The target was the SAM domain of mouse SAM domain-containing protein SAMSN-1.

Target sequence: ENHQTIQEFLERIHLQEYTSTLLLNGYETLDDLKDIKESHLIELNIADPEDRARLLSAAESLLDE

Starting nanobody, numbered sequentially along the chain: EVQLVESGGGLVQPGGSLRLSCAASGFNFSRQFMSWVRQAPGKGLEWVADILPGIDSTYYVDSVKGRFTISRDNAKKSLYLQMNSLRAEDTAVYYCARLNLAGGPEEEYAHRGQGTLVTVSS

Folding the sequences together gives this model.
């Protein structure tokens, strides 16, 4: 079973600059991202709304089976 | 069911142009990360371009920057690749892929069509 890291996930969507932010705040695996909401990203101080929308869209794709 | 059908490939001389199309169905096309990937004879898959959901930000492998343009039409559920200034090294089967962000490298492009062959030869 392939396991993608938070770093690899963010690099693939061109948001690698947020790797430390997510890891340091308890988002250590892709499972931790499944229910993430915009309010969580705002609390993480991810200020760019386009970056938040991209991350939310990518996280939503993790719910596809 | 997810379906992706590529078309528009063919034989073209160096310096020429082609436009590839991909018809998508069976998923929410406008919300997906979409890519073009290619496979040259005897080689593995090479990522070519991404178009991201939302404002349709685009990213390209360095070897095609300035020559290729990825685009999409969400109303038609279609992905496009405009290829200009073609070179012999662009010869490959081109695939339209829905990016699998949950998987590793071997699953990343698992949702792709049959491909369309582009041959650049004088």
């Amino acid at each position: 079973e392939n396991h993608q890291t938070i770093q690899e996930f963010l690099e693939r969507i061109h948001l690698q600059e947020y790797t430390s932010t997510l890891l340091l705040n308890g988002y250590e695996t892709l499972d931790d991202l499944k229910d993430i909401k915009e309010s969580h990203l705002i609390e993480l101080n991810i200020a760019d709304p386009e970056d938040r929308a991209r991350l939310l869209s990518a996280a939503e794709s993790l719910l596809d089976e | 069911e997810v379906q992706l059908v590529e078309s528009g490939g063919g034989l073209v001389q160096p310096g020429g142009s082609l436009r590839l199309s991909c018809a998508a169905s069976g998923f929410n096309f406008s919300r997906q990360f979409m890519s073009w990937v290619r496979q040259a004879p005897g080689k593995g898959l090479e990522w070519v371009a991404d178009i991201l959901p939302g404002i349709d930000s685009t990213y390209y492998v360095d070897s095609v920057k300035g020559r290729f343009t990825i685009s999409r039409d969400n109303a038609k559920k279609s992905l496009y690749l405009q290829m200009n200034s073609l070179r012999a090294e662009d010869t490959a089967v081109y695939y339209c892929a829905r990016l699998n962000l949950a998987g590793g490298p071997e699953e990343e492009y698992a949702h792709r069509g049959q491909g369309t062959l582009v041959t650049v030869s004088s």

All structures and effects on binding were computed predictions, presumably reasonable but not measured.

The first mutant changed L to H at position 52, in CDR2 of the binder, and our calculations indicated that this was neutral toward complex formation. Leucine had rested against target H14 and R54, whereas histidine lay against I13 and R54 and hydrogen-bonded to the latter. Losses nearby may have offset that bond: binder F33 left target R54, and binder D50 no longer bonded to target H14. The starting sequence remained the working design.

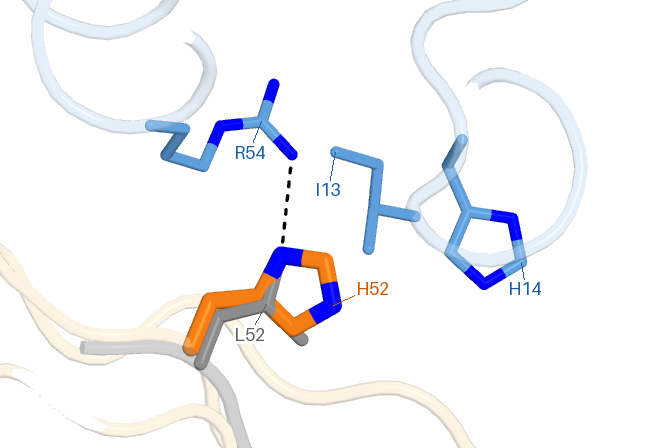
L to H at position 52 beside target I13, H14 and R54, with the old side chain gray, the new one orange and target residues blue. The close-ups each come from a single predicted structure, whose polar contacts are dashed; a bond that most other predictions lack is treated as absent in the text.

With I to D at position 55, also in CDR2, predicted binding came out about equal to that of the working design. Isoleucine had packed against target E50, and aspartate put a like charge close to it. Any repulsion apparently cost little, and I55 was retained.

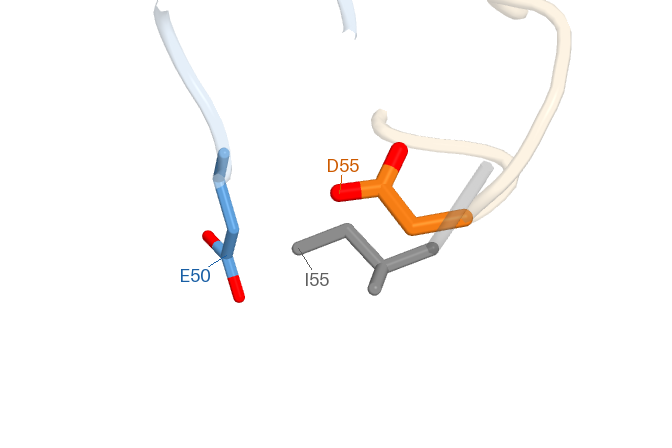
I to D at position 55, with target E50.

The binder was next modified by I to N at position 55, and its computed affinity held steady. The neutral amide replaced the packing against target E50 with a hydrogen bond. Although chemically better suited to a carboxylate than aspartate was, it brought no evident benefit and was not kept.

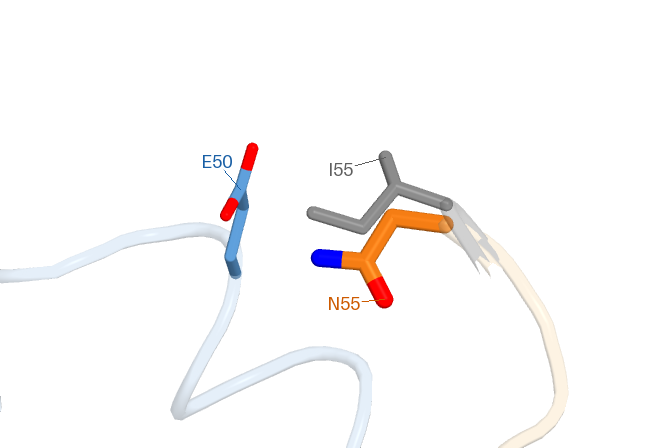
I to N at position 55, with target E50.

For A to G at position 102, in CDR3, modelled binding was unaffected. Alanine had only grazed target Q4 and L62, so its methyl group probably contributed little. Glycine formed a backbone hydrogen bond to Q4, but the working design stayed as it was.

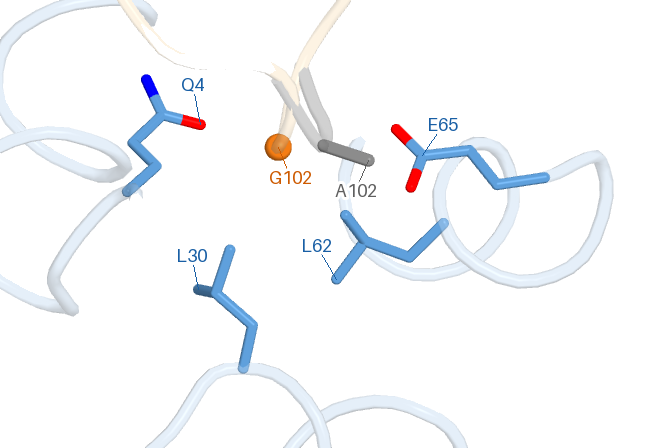
A to G at position 102, with target Q4, L30, L62 and E65.

When the binder took on both I to K at position 55 and L to H at position 101, its engagement with the target was predicted to be impaired. The mutant could not be placed reliably, leaving its contacts unknown. Binder L101 had nestled among target F9, R12, I13 and A58, a largely nonpolar patch that would plausibly disfavor histidine. Neither substitution was tested alone, however, and both were dropped.

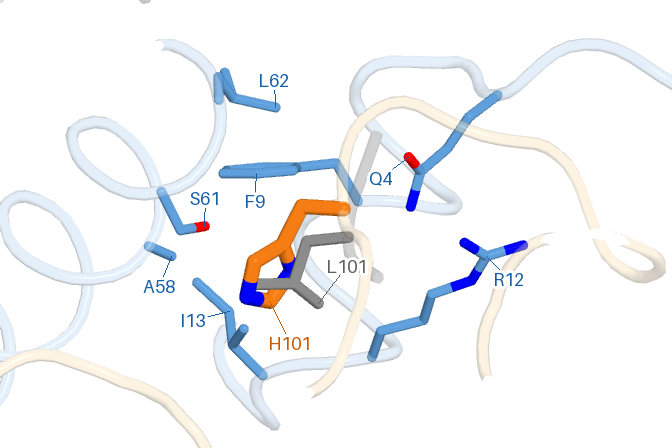
L to H at position 101, with target residues including F9, R12, I13 and A58.

Given E to K at position 108, in CDR3, the mutant was expected to surpass the working design in binding. Lysine still packed against target R12 but replaced a salt bridge with a like-charge pairing, which did not explain the gain. Elsewhere, binder N100 and G103 gained backbone hydrogen bonds to R12, while F33 lost contact with target S57 and L101 with R12. The benefit may have come from a resettling of the loop. This mutant became the working design.

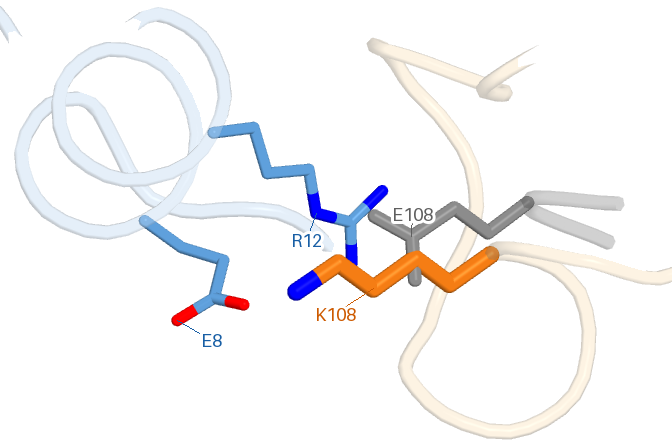
E to K at position 108, with target E8 and R12.

Our calculations indicated that Y to G at position 59, together with A to E at position 102, disfavored complex formation. Binder Y59, in CDR2, had leaned on target H14 and hydrogen-bonded to R54, whereas glycine scarcely reached R54. The new E102 met target L62 and made a backbone hydrogen bond to R12. Salt bridges appeared elsewhere, but binder I55 lost its packing on target E50, as did L101 on I13. Removing the ring was a plausible but unproven cause, and neither substitution was kept.

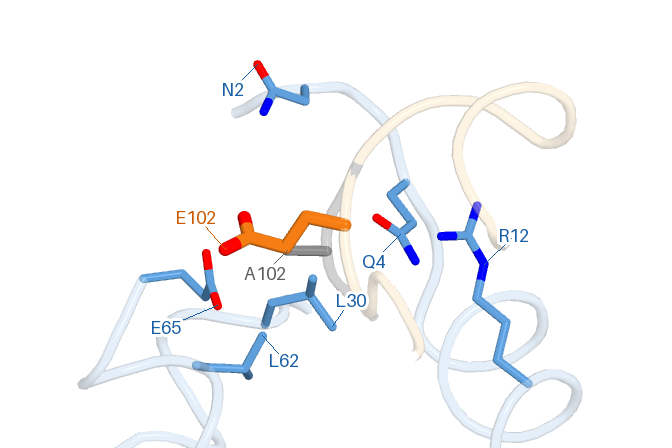
A to E at position 102, with target residues including R12 and L62.

With Y to H at position 59 alone, predicted binding came out weaker than for the working design. No dependable bound structure emerged. The smaller, more polar ring may have been unable to span target H14 and R54 as tyrosine had, and Y59 was retained.

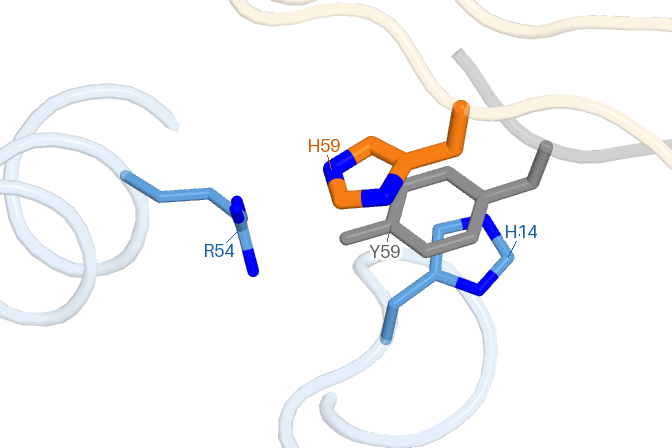
Y to H at position 59, with target H14 and R54.

The binder was then modified by F to Y at position 33 and L to Y at position 101, and its computed affinity fell sharply. Binder F33, in CDR1, had covered target I13, R54 and A58, and L101 had covered F9, I13 and A58. The new contacts were too uncertain to describe. Hydroxyl groups and extra bulk may have suited this nonpolar surface poorly, but the effects of the two tyrosines could not be separated. Both were discarded.

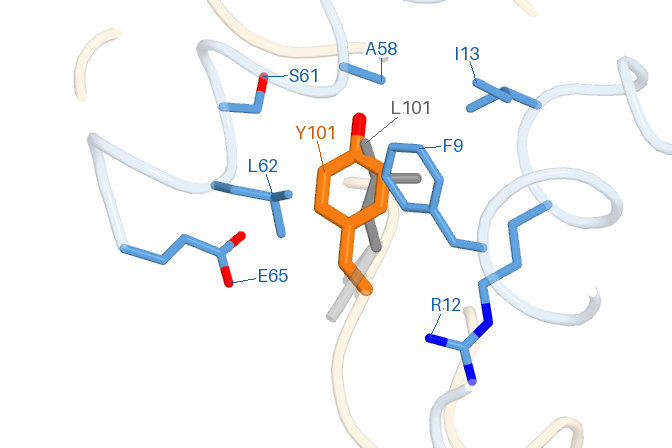
L to Y at position 101, with target residues including F9, I13 and A58.

In the case of G to Y at position 103, in CDR3, modelled binding suffered greatly. The glycine backbone had hydrogen-bonded to target R12, and the mutant gave no trustworthy arrangement on the target. Glycine permits backbone angles that other residues resist, so tyrosine may have disturbed the loop shape of this particular working design. G103 stayed.

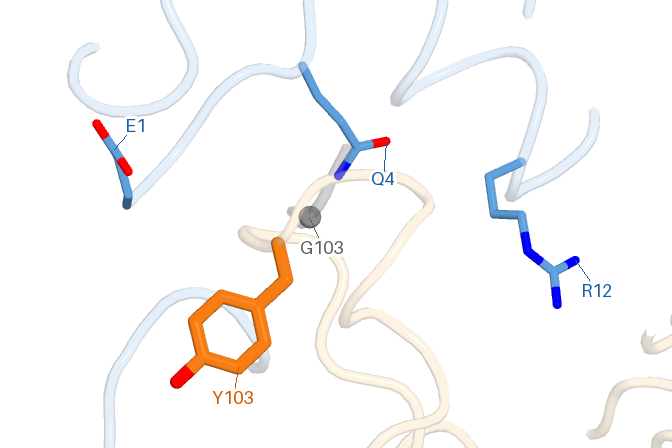
G to Y at position 103, with target E1, Q4 and R12.

When the binder took on I to Y at position 55, its engagement was predicted to be preserved. Tyrosine lay against target E50 as isoleucine had, and was not adopted. Aliphatic, acidic, amide and aromatic side chains had now fared alike here, suggesting that little depended on this contact.

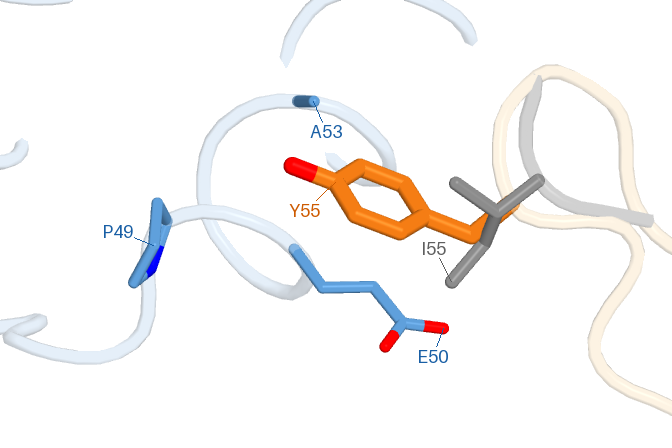
I to Y at position 55, with target P49, E50 and A53.

Given L to F at position 52 and K to E at position 108, the mutant was expected to bind better than the working design. L52 had touched only target R54 in that design, whereas phenylalanine spread across I13, H14 and R54. Binder E108 and D50 formed salt bridges with target R12, while N100 and G103 lost their backbone bonds to it. Both substitutions were carried forward. Because position 108 had reverted, only F52 distinguished this mutant from the start, so the advantage over the start could be assigned to it, probably through broader packing.

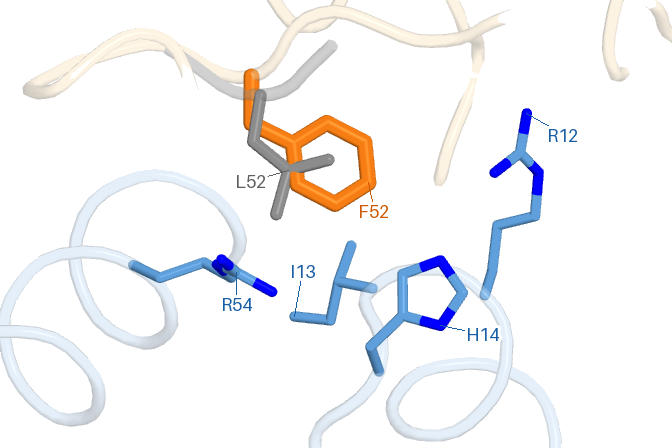
L to F at position 52, with target R12, I13, H14 and R54.

Our calculations indicated that Q to R at position 32, in CDR1, strongly favored complex formation. Glutamine had made only glancing contact with target D64. Arginine lay along S61 and formed salt bridges with D64 and E65, and the neighboring binder R31 gained a hydrogen bond to target S57. A long, positive side chain appeared well matched to the acidic end of the target chain. This mutant became the working design.

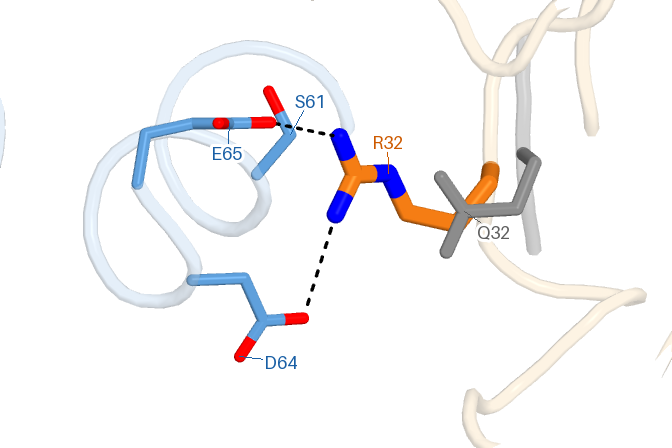
Q to R at position 32, with target S61, D64 and E65.

With R to H at position 32, predicted binding came out about equal to that of the new working design. Histidine exchanged the salt bridges for a hydrogen bond to target D64, and binder R31 lost its bond to target S57. Binder H111, however, gained one to target E65. Engaging both acidic residues may therefore have mattered more than a full charge at position 32. R32 was retained.

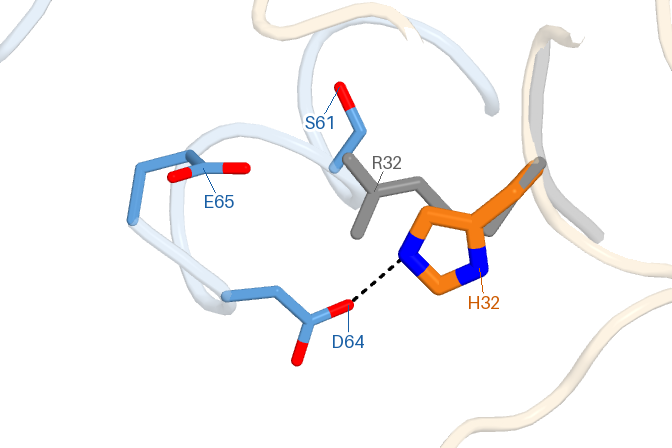
R to H at position 32, with target S61, D64 and E65.

The binder was modified by S to Y at its own position 57, in CDR2, and its computed affinity fell. Serine had just brushed target R54, while tyrosine packed against E50 and R54 and hydrogen-bonded to E50. These added contacts did not account for the decline, and the serine was kept.

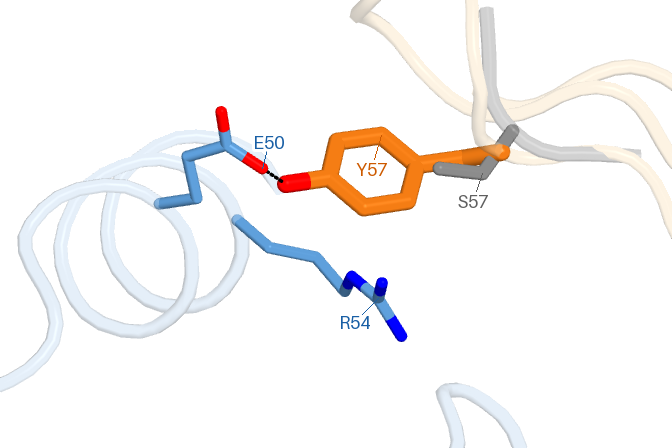
S to Y at binder position 57, with target E50 and R54.

As for S to W at position 35, in CDR1, modelled binding suffered severely. Serine had sat at the fringe of target R12, and the mutant could not be positioned with confidence. The bulky indole perhaps crowded the space where binder D50, L99, E108 and Y109 gathered around that arginine. The substitution was dropped.

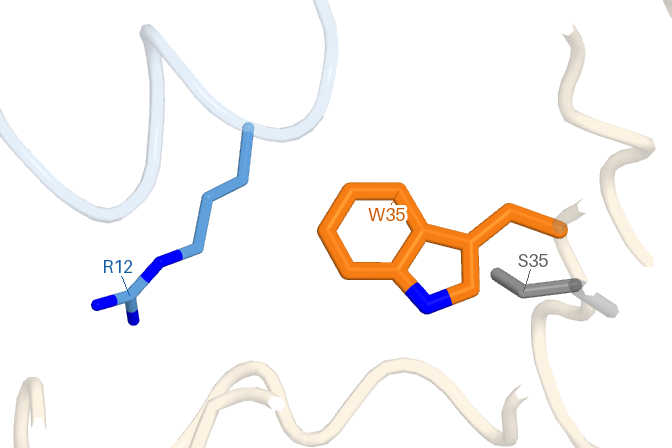
S to W at position 35, with target R12.

When the binder took on L to W at position 101, its engagement was predicted to be greatly impaired. Tryptophan still contacted target F9, R12 and I13, and it reached L62 and hydrogen-bonded to S61, but it no longer packed against A58. Binder S35 gained a hydrogen bond to target R12, and R31 lost its bond to target S57. The large ring presumably fitted this patch less well than leucine, which was retained.

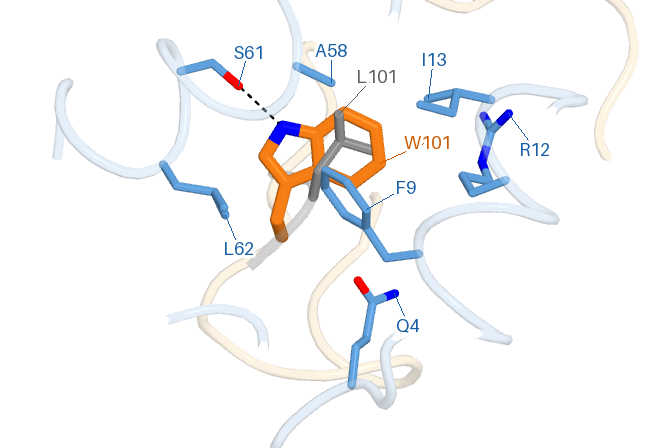
L to W at position 101, with target residues including F9, I13, A58, S61 and L62.

Given G to H at position 103, the mutant was expected to equal the working design in binding. Glycine had no consistent target contact in this design, and histidine packed against and hydrogen-bonded to target H3 without evident gain. The contrast with tyrosine could have reflected either the side chain or the background, since the G103 backbone was no longer bonded to target R12. The substitution was not adopted.

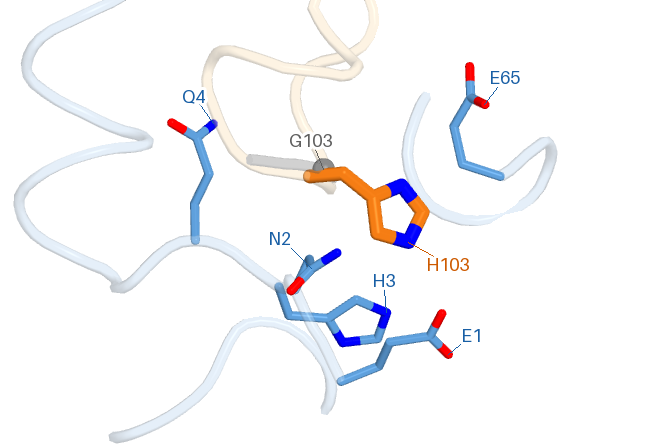
G to H at position 103, with target residues including N2, H3 and Q4.

The best design overall carried Q to R at position 32 and L to F at position 52. It was predicted to bind far better than the start, with a confidently modelled interface.

Final sequence: EVQLVESGGGLVQPGGSLRLSCAASGFNFSRRFMSWVRQAPGKGLEWVADIFPGIDSTYYVDSVKGRFTISRDNAKKSLYLQMNSLRAEDTAVYYCARLNLAGGPEEEYAHRGQGTLVTVSS

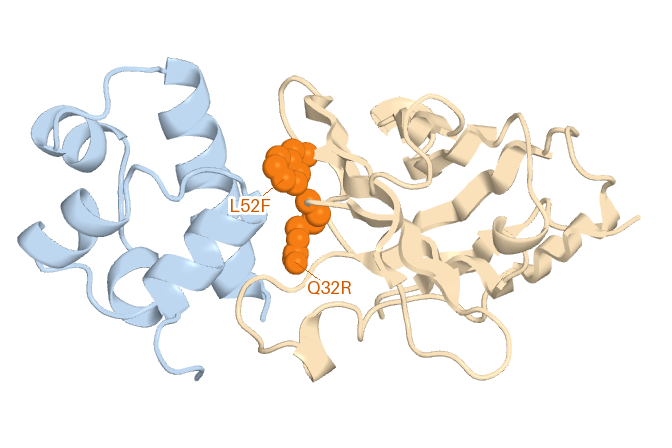
The final complex, with the target pale blue, the binder pale orange and the side chains that differ from the start as orange spheres.

Taken together, the predictions favored a nonpolar center, with binder F33, F52 and L101 covering target F9, I13 and A58 and the adjacent H14 and R54. Phenylalanine was preferred at position 52, leucine at 101 and tyrosine at 59, where it both packed and hydrogen-bonded. The largest gain came from reaching target D64 and E65 with arginine at position 32, where histidine did about as well, beside the salt bridge from binder R31 to target E60. Target R12 was held by binder D50, L99, E108 and Y109, although a negative charge at 108 was not required, and lysine had done better there alongside L52.

Position 55 accepted varied side chains, and 102 tolerated glycine. The predictions argued against tryptophan at 35 or 101, tyrosine at binder position 57, histidine at 59 and, at least alongside K108, tyrosine at 103. Polar rings at 33 and 101 were also disfavored, though tested only in paired substitutions. Additional contacts alone did not reliably improve predicted binding.